# Nanobody design against a Methanobacterium DUF2283 domain-containing protein

Target sequence: MVVKEFEIKEHYDPIADSLYIRIIDDYEYLESIDLGENVILDFDKNHVPVALEIVDASRKLNVNPFSLKRIVEVTMQIRIKEETIKLHANLSVPVHNKQLKKPVDITAVNDVDIPQIQTNFATA

Starting nanobody (numbered sequentially along the chain): EVQLVESGGGQVETGGSLRLSCQASGSIFSRLNFAWFRQRPGKEREFVATIKHVRGSTTYGSSVKGRFTISRDNAKSTVYLQMNSLKPEDTAVYYCYASRFELQSWGQGTQVTVSS

In silico complex, binder last:
Amino acid sequence: MVVKEFEIKEHYDPIADSLYIRIIDDYEYLESIDLGENVILDFDKNHVPVALEIVDASRKLNVNPFSLKRIVEVTMQIRIKEETIKLHANLSVPVHNKQLKKPVDITAVNDVDIPQIQTNFATA
Amino acid sequence: EVQLVESGGGQVETGGSLRLSCQASGSIFSRLNFAWFRQRPGKEREFVATIKHVRGSTTYGSSVKGRFTISRDNAKSTVYLQMNSLKPEDTAVYYCYASRFELQSWGQGTQVTVSS
């Protein structure tokens, strides 16, 4: 299994209530896959996961938009195997003078011909 | 960069219908999330409807649900707002909004006036 590591940045749009996470490097977009649970995954032309969108993010994560604009740290792991795509992410947001970790865990069916890969992502 | 141009505004009588269009420039149209907002006289800008780029998921403000329909045509790079059963309280400047990642763009707005 190929393992890759990327630095990411996040951006929360409170108007659309969408949380975007992408690698900081330039990439050539190929396609998006809907993983369910309000999460969309973007791939580059080499079928490497490079970006993610959480739609209706404040409702999905049960975090107010004020805190989503102030995300401190994001880590994410995406593991693509023959039959499954697994996503695990943690978002650190400030709430009441503490950092709250909000997990996102998705297992989706890999019913497309995508090469097996594990990708680890972290904010700087 | 995306430029948004609204059209289709105008004057219409209560109970009438109007269709707004938002033409987007740029090759990334199919990857953008879109929304319509409006600003009624003396009020703050308020959410009207949104349509996501994946699956075309839509959400509506409570005051327009059942009367307004947002849609998109990726081939024409256009987002629409079909407004039916219009009421005087729908009188506002309507704004198209597009976003993806750091990209955020607003149109300049189109006036809708509903007369009794």
């Amino acid at each position: 299994m190929v393992v890759k590591e990327f630095e990411i940045k996040e951006h929360y749009d409170p108007i659309a209530d969408s949380l975007y996470i992408r690698i900081i490097d330039d990439y050539e977009y190929l396609e998006s896959i809907d993983l369910g649970e309000n999460v969309i995954l973007d791939f580059d032309k080499n079928h490497v996961p490079v970006a993610l969108e959480i739609v209706d993010a404040s409702r999905k994560l049960n975090v107010n938009p004020f805190s989503l604009k102030r995300i401190v740290e994001v880590t994410m792991q995406i593991r693509i195997k023959e039959e499954t795509i697994k996503l695990h992410a943690n978002l650190s947001v400030p709430v009441h003078n503490k950092q709250l970790k909000k997990p996102v865990d998705i297992t989706a069916v890999n019913d497309v011909d995508i090469p097996q890969i594990q990708t680890n992502f972290a904010t700087a | 960069e995306v430029q948004l141009v609204e059209s289709g505004g105008g004057q219409v009588e209560t109970g009438g219908s109007l269709r707004l269009s938002c033409q987007a420039s740029g090759s990334i149209f199919s990857r953008l999330n879109f929304a319509w907002f409006r600003q009624r006289p003396g009020k703050e800008r308020e959410f009207v409807a949104t349509i996501k780029h994946v699956r075309g998921s839509t959400t509506y403000g409570s005051s327009v649900k059942g009367r307004f329909t947002i849609s998109r045509d990726n081939a024409k790079s256009t987002v629409y707002l079909q407004m039916n059963s219009l009421k005087p309280e729908d009188t506002a400047v309507y704004y198209c909004y597009a976003s993806r990642f750091e990209l955020q763009s607003w149109g300049q707005g189109t006036q809708v006036t509903v007369s009794s």

All structures and changes in binding here came from prediction, not measurement.

## R31W, S99K and R100Y

In the starting nanobody, R31 in CDR1 lay against target Y29. In CDR3, S99 hydrogen-bonded to target D13 and Y20, and R100 formed a salt bridge with target D42. The mutant replacing all three was a poorer predicted binder and was dropped. It could not be placed reliably on the target, leaving the responsible replacement unknown.

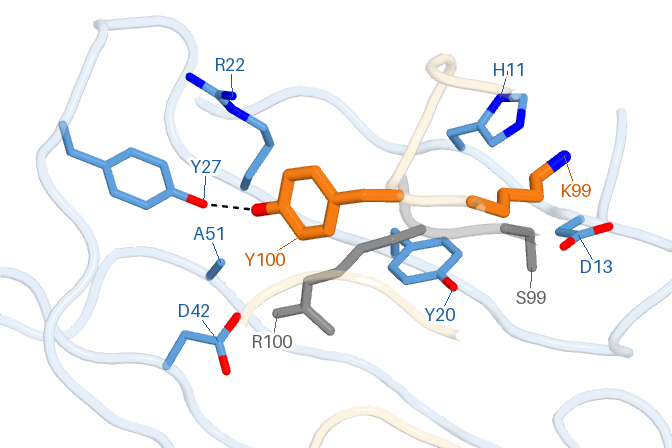
R100Y and S99K near target D13, Y20 and D42, with old side chains gray, new ones orange and target residues blue. Throughout, dashed lines are the polar contacts of just the one model drawn; the text counts only contacts that most of the models share.

## S99G

Replacing S99 alone removed the hydroxyl that bonded to target D13 and Y20. This gave a better predicted binder, which became the running best. G99 only grazed those residues, so the contacts did not explain the gain, though glycine's flexibility may have helped the loop settle.

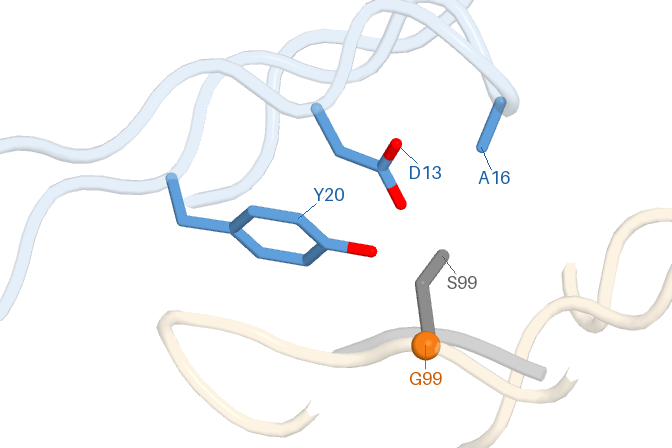
S99G beside target D13, A16 and Y20.

## V54P

In CDR2 of the running best, V54 made nonpolar contact with target I40 and V55. With proline there, the nanobody was a poorer predicted binder, and valine stayed. P54 reached only I40, and the distant salt bridge from binder E102 to target K9 disappeared. Proline's rigid backbone may have fitted this pose less well.

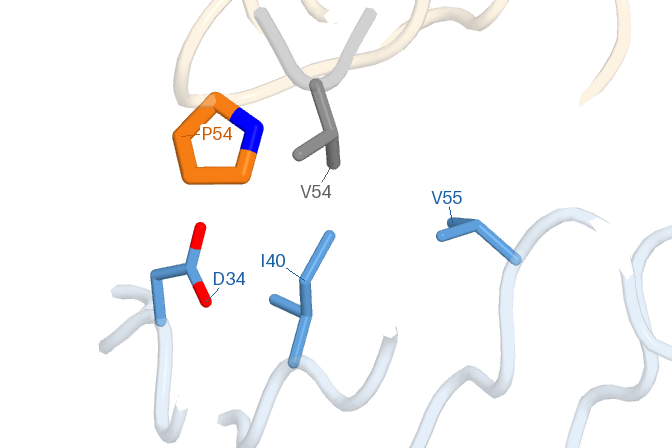
V54P with target D34, I40 and V55.

## V54P, G99Y and F101G

This mutant combined the same proline with two CDR3 replacements. G99 had scarcely met the target, whereas F101 rested on target Y20, R22 and A51 and hydrogen-bonded through its backbone to target H11. The result was a far better predicted binder, and all three were carried forward.

The pose shifted. P54 now sat against target S32, D34 and I40, Y99 covered target A16 and S18, and G101 made little contact. Binder H53 traded its hydrogen bond with target E53 for bonds to target Y29 and S32. Hydrogen bonds from binder N33 to target Y20 and from binder K52 to the target A16 backbone were lost. Moving aromatic bulk from 101 to 99 may have let the nanobody reseat in a way that suited proline, but no replacement could be credited alone.

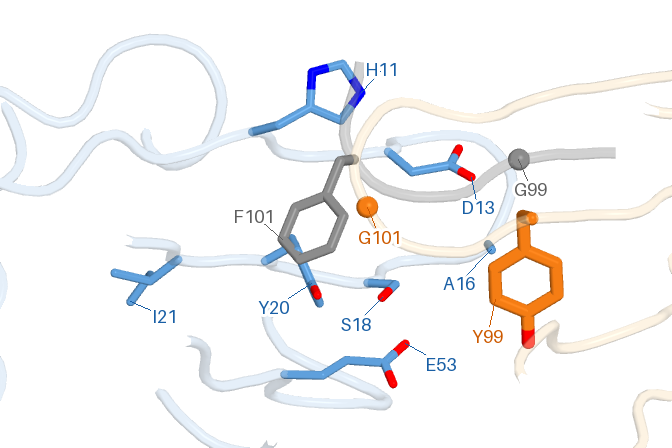
F101G and G99Y among target H11, A16, S18 and Y20.

## N33G

N33 in CDR1 hydrogen-bonded to target E53. Glycine made the mutant a poorer predicted binder than the running best, so asparagine was kept. G33 had no lasting contact, and binder H53, R100 and Q104 also lost interactions. The amide probably helped to hold the neighbouring loops in position.

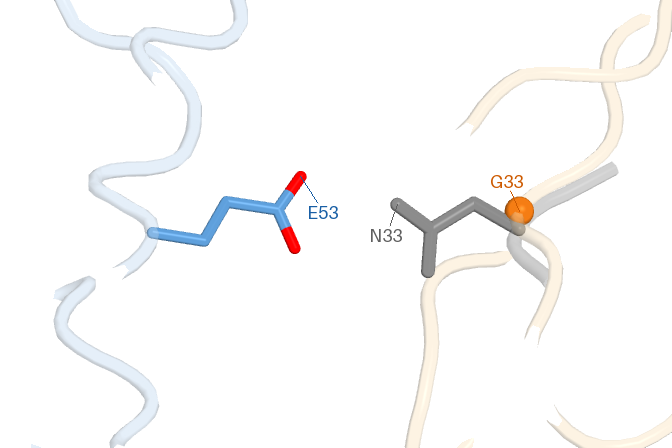
N33G opposite target E53.

## R100A

Binder R100 lay along target Y20 and formed salt bridges with target D42 and E53. Cut back to alanine, it gave an about equally good predicted binder, and the running best was unchanged. A100 fell out of contact, but binder R31 took over the salt bridges to both acids. This patch apparently welcomed a positive charge from either loop.

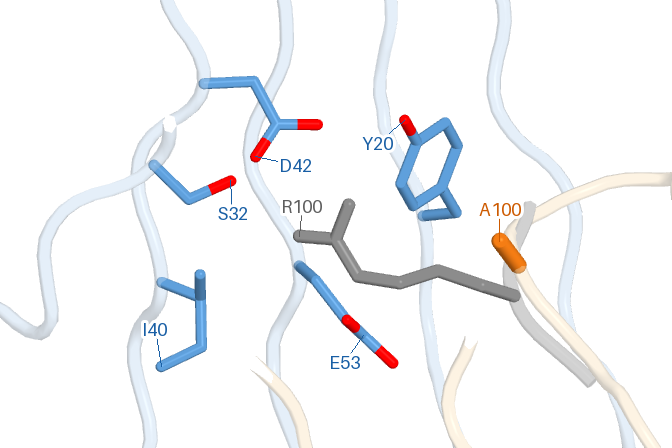
R100A near target Y20, D42 and E53.

## R31E, G101D and E102R

Binder R31 touched target Y29, G101 brushed target H11 and Y20, and E102 paired with target K9 while contacting H11. Changing the charge at all three produced a far poorer predicted binder, which was discarded. No dependable pose emerged. Repulsion was a plausible cause, since E31 would be near the target's acidic patch and R102 near target K9.

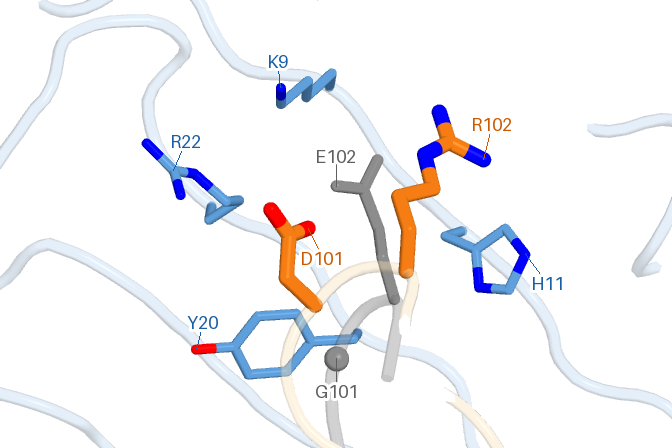
E102R and G101D with target K9, H11, Y20 and R22.

## K52R

K52 in CDR2 leaned on target V55 and formed a salt bridge with target D56. The arginine mutant was a better predicted binder and took over as the running best. R52 kept the V55 contact without the salt bridge, so the contacts left the improvement unexplained.

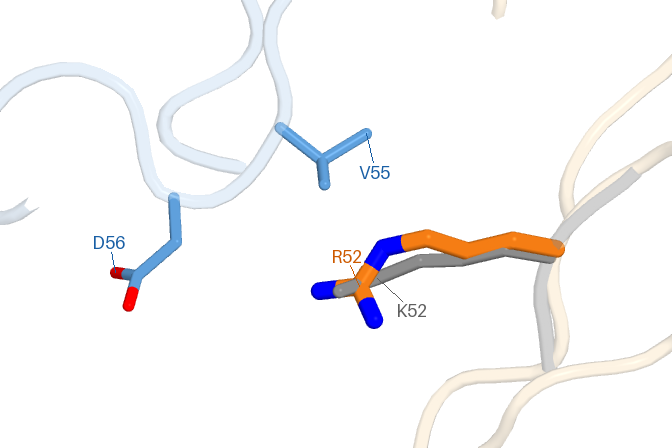
K52R beside target V55 and D56.

## R52Y, S57D and Q104A

In CDR2, R52 touched target V55 and S57 had no consistent partner, while Q104 in CDR3 hydrogen-bonded to target D13. Together the replacements yielded a better predicted binder and were all retained. Y52 still met V55, A104 hardly reached D13, and D57 put a negative charge near the likewise negative target D34. The aromatic ring may have suited valine's nonpolar surface, but the gain could not be assigned, and D57 may simply have been tolerated.

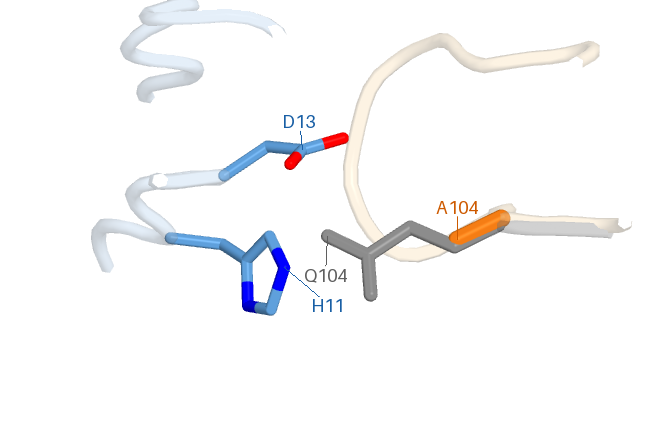
Q104A near target H11 and D13.

## Y97L

Y97 in CDR3 hydrogen-bonded to target D13 and pressed against D13 and I15. Leucine here made a far poorer predicted binder, and tyrosine remained. The mutant had no trustworthy pose. Leucine keeps nonpolar bulk but lacks the flat ring and the hydroxyl, suggesting that one or both anchored the nanobody on this part of the target.

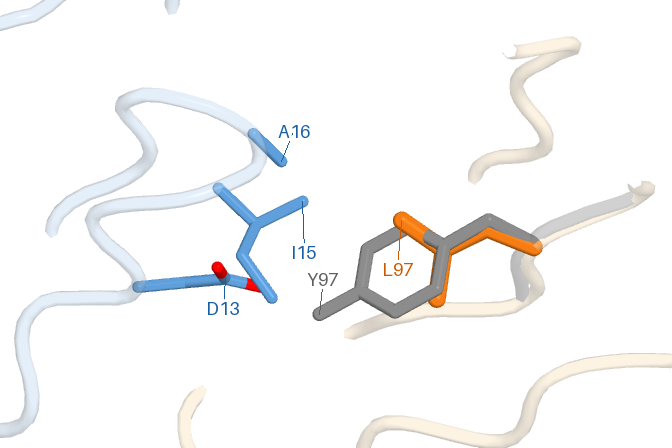
Y97L, overlaid on the earlier design's pose, with target D13, I15 and A16.

## Y52E, H53W and Y99V

Binder Y52 contacted target V55, H53 hydrogen-bonded to target Y29 and S32, and Y99 covered target A16 and S18. A far poorer predicted binder resulted from replacing them, and the running best stood. The pose was too uncertain to interpret. Placing an acid near target D56, enlarging the histidine or shrinking the tyrosine at 99 could each have contributed.

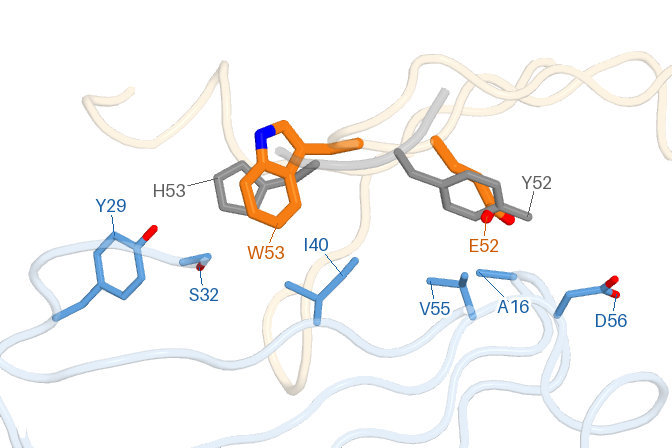
H53W and Y52E near target Y29, S32, V55 and D56.

## R31W, H53N and G101L

Before these replacements, binder R31 and H53 both engaged target Y29, H53 also bonded to target S32, and G101 skimmed target H11 and Y20. The mutant, a far poorer predicted binder, was set aside. W31 kept the Y29 contact and L101 reached target Y20 and R22, but N53 made only glancing contact and binder R100 no longer lay against target E53. Asparagine may have been too short to reproduce the histidine's bonds, although it was not tested alone.

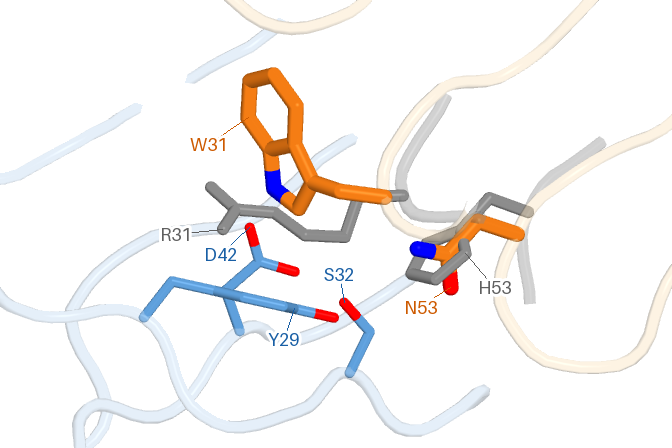
H53N and R31W with target Y29, S32 and D42.

## Y52R, P54V and G101F

This mutant restored three earlier residues. In the running best, Y52 met target V55, P54 met target S32, D34 and I40, and G101 was almost free of the target. The combination was a far poorer predicted binder and was not kept. R52 still touched V55 and F101 regained target Y20, R22 and A51, but V54 missed S32. Binder H53 lost its bond to target Y29, and binder R55 its salt bridge with target D34. The restored phenylalanine evidently did not make up for a looser CDR2.

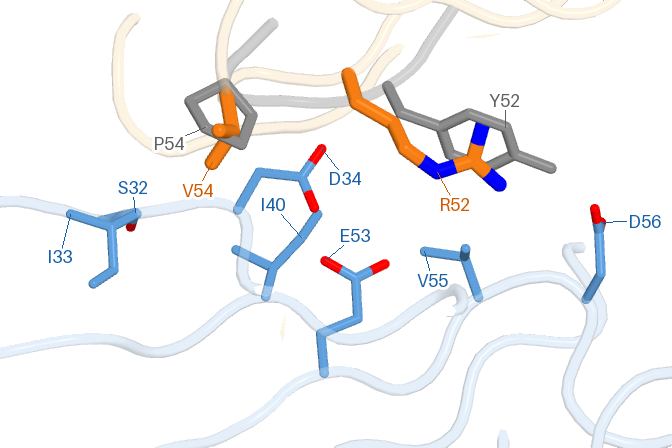
P54V and Y52R among target S32, D34, I40 and V55.

## N33R, R55Y and Y97W

Binder N33 and Y97 hydrogen-bonded to target E53 and D13 respectively, and binder R55 in CDR2 paired with target D34. With larger or differently shaped side chains at these sites, the mutant was a far poorer predicted binder and was dropped. It adopted a different pose, with R33 salt-bridged to target D13, Y55 hydrogen-bonded to target D17 and D56, and W97 out of steady contact. Losing several polar anchors at once probably dislodged it.

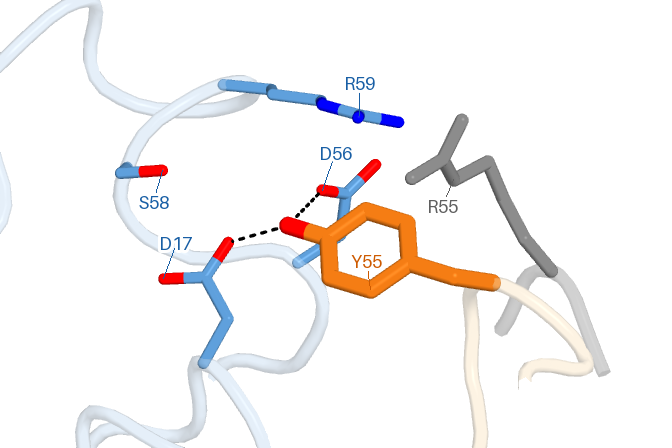
R55Y with target D17, D56 and R59, the old binder overlaid on the new pose.

## R31W, H53F and R100W

Aromatic residues replaced binder R31, which touched target Y29, H53, which bonded to target Y29 and S32, and R100, which paired with target D42 and E53. This too was a far poorer predicted binder than the running best, which was retained. Its placement was unreliable. Unlike R100A, it left neither arginine to serve the acidic patch, and phenylalanine could not make the histidine's hydrogen bonds; either might have mattered.

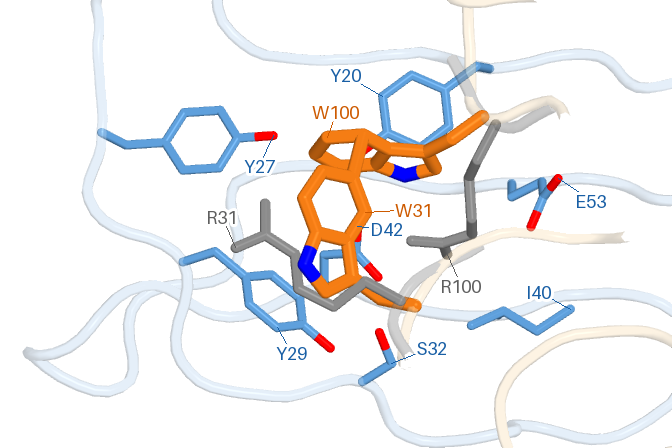
R100W and R31W, overlaid on the earlier design's pose, with target Y29, D42 and E53.

## Y52R, P54V and Y99S

The two CDR2 reversions, at residues touching target V55 and target S32, D34 and I40, were now joined by replacement of Y99, which covered target A16 and S18. Again the outcome was a far poorer predicted binder, and nothing was carried forward. R52 gained a salt bridge with target D56, but V54 missed S32, S99 only grazed target D13 and A16, and binder H53 lost its bonds to target Y29 and S32. The proline and the tyrosine at 99 may both have supported the histidine's position.

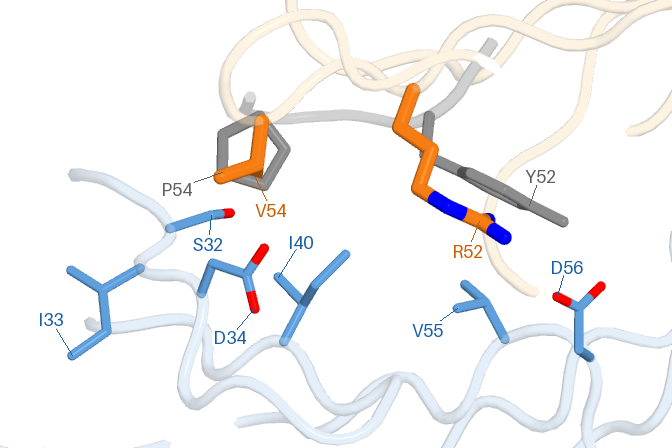
P54V and Y52R near target D34, I40, V55 and D56.

## Y99L

Here Y99, lying over target A16 and S18, was the only residue replaced. The leucine mutant was a far poorer predicted binder, so tyrosine stayed. L99 touched target D13 and A16 but not S18, and binder H53 lost its bond to target Y29. In this pose, the longer, flat side chain appeared to set the seating of CDR2 as well as its own contacts.

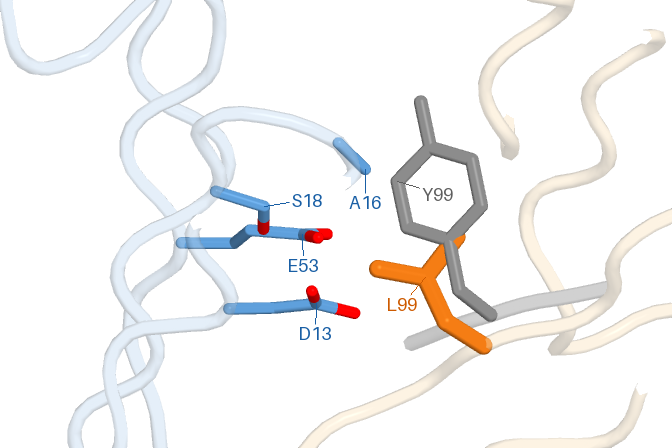
Y99L with target D13, A16, S18 and E53.

## The overall best design

The best design came from the R52Y, S57D and Q104A mutant. Relative to the start it carried K52Y, V54P, S57D, S99Y, F101G and Q104A, and it was a far better predicted binder with a confidently modelled interface.

Final sequence: EVQLVESGGGQVETGGSLRLSCQASGSIFSRLNFAWFRQRPGKEREFVATIYHPRGDTTYGSSVKGRFTISRDNAKSTVYLQMNSLKPEDTAVYYCYAYRGELASWGQGTQVTVSS

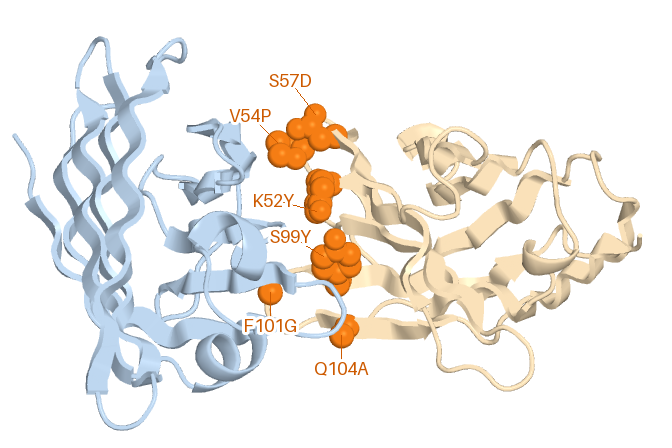
The whole final complex, with the target pale blue, the binder pale orange and side chains that differ from the start as orange spheres.

## What the target wants from a binder

The predictions most clearly favored tyrosines at binder positions 97 and 99, facing the target stretch from D13 to S18, while framework F37 and W106 rested against target I15. They also favored an amide at binder 33 for target E53, and an arginine, at binder 100 or 31, within reach of target D42 and E53.

In CDR2, the preferred arrangement had binder Y52 on target V55, H53 bonding to target Y29 and S32, P54 against target S32, D34 and I40, and R55 paired with D34. Most of that evidence came from combined replacements, and proline was favored only in company with Y99 and G101.

The predictions argued against leucine at binder 97 or 99 and glycine at 33. Less certainly, they disfavored bulk at 101, replacing H53, removing both arginines near the acidic patch, and setting like charges against that patch or target K9.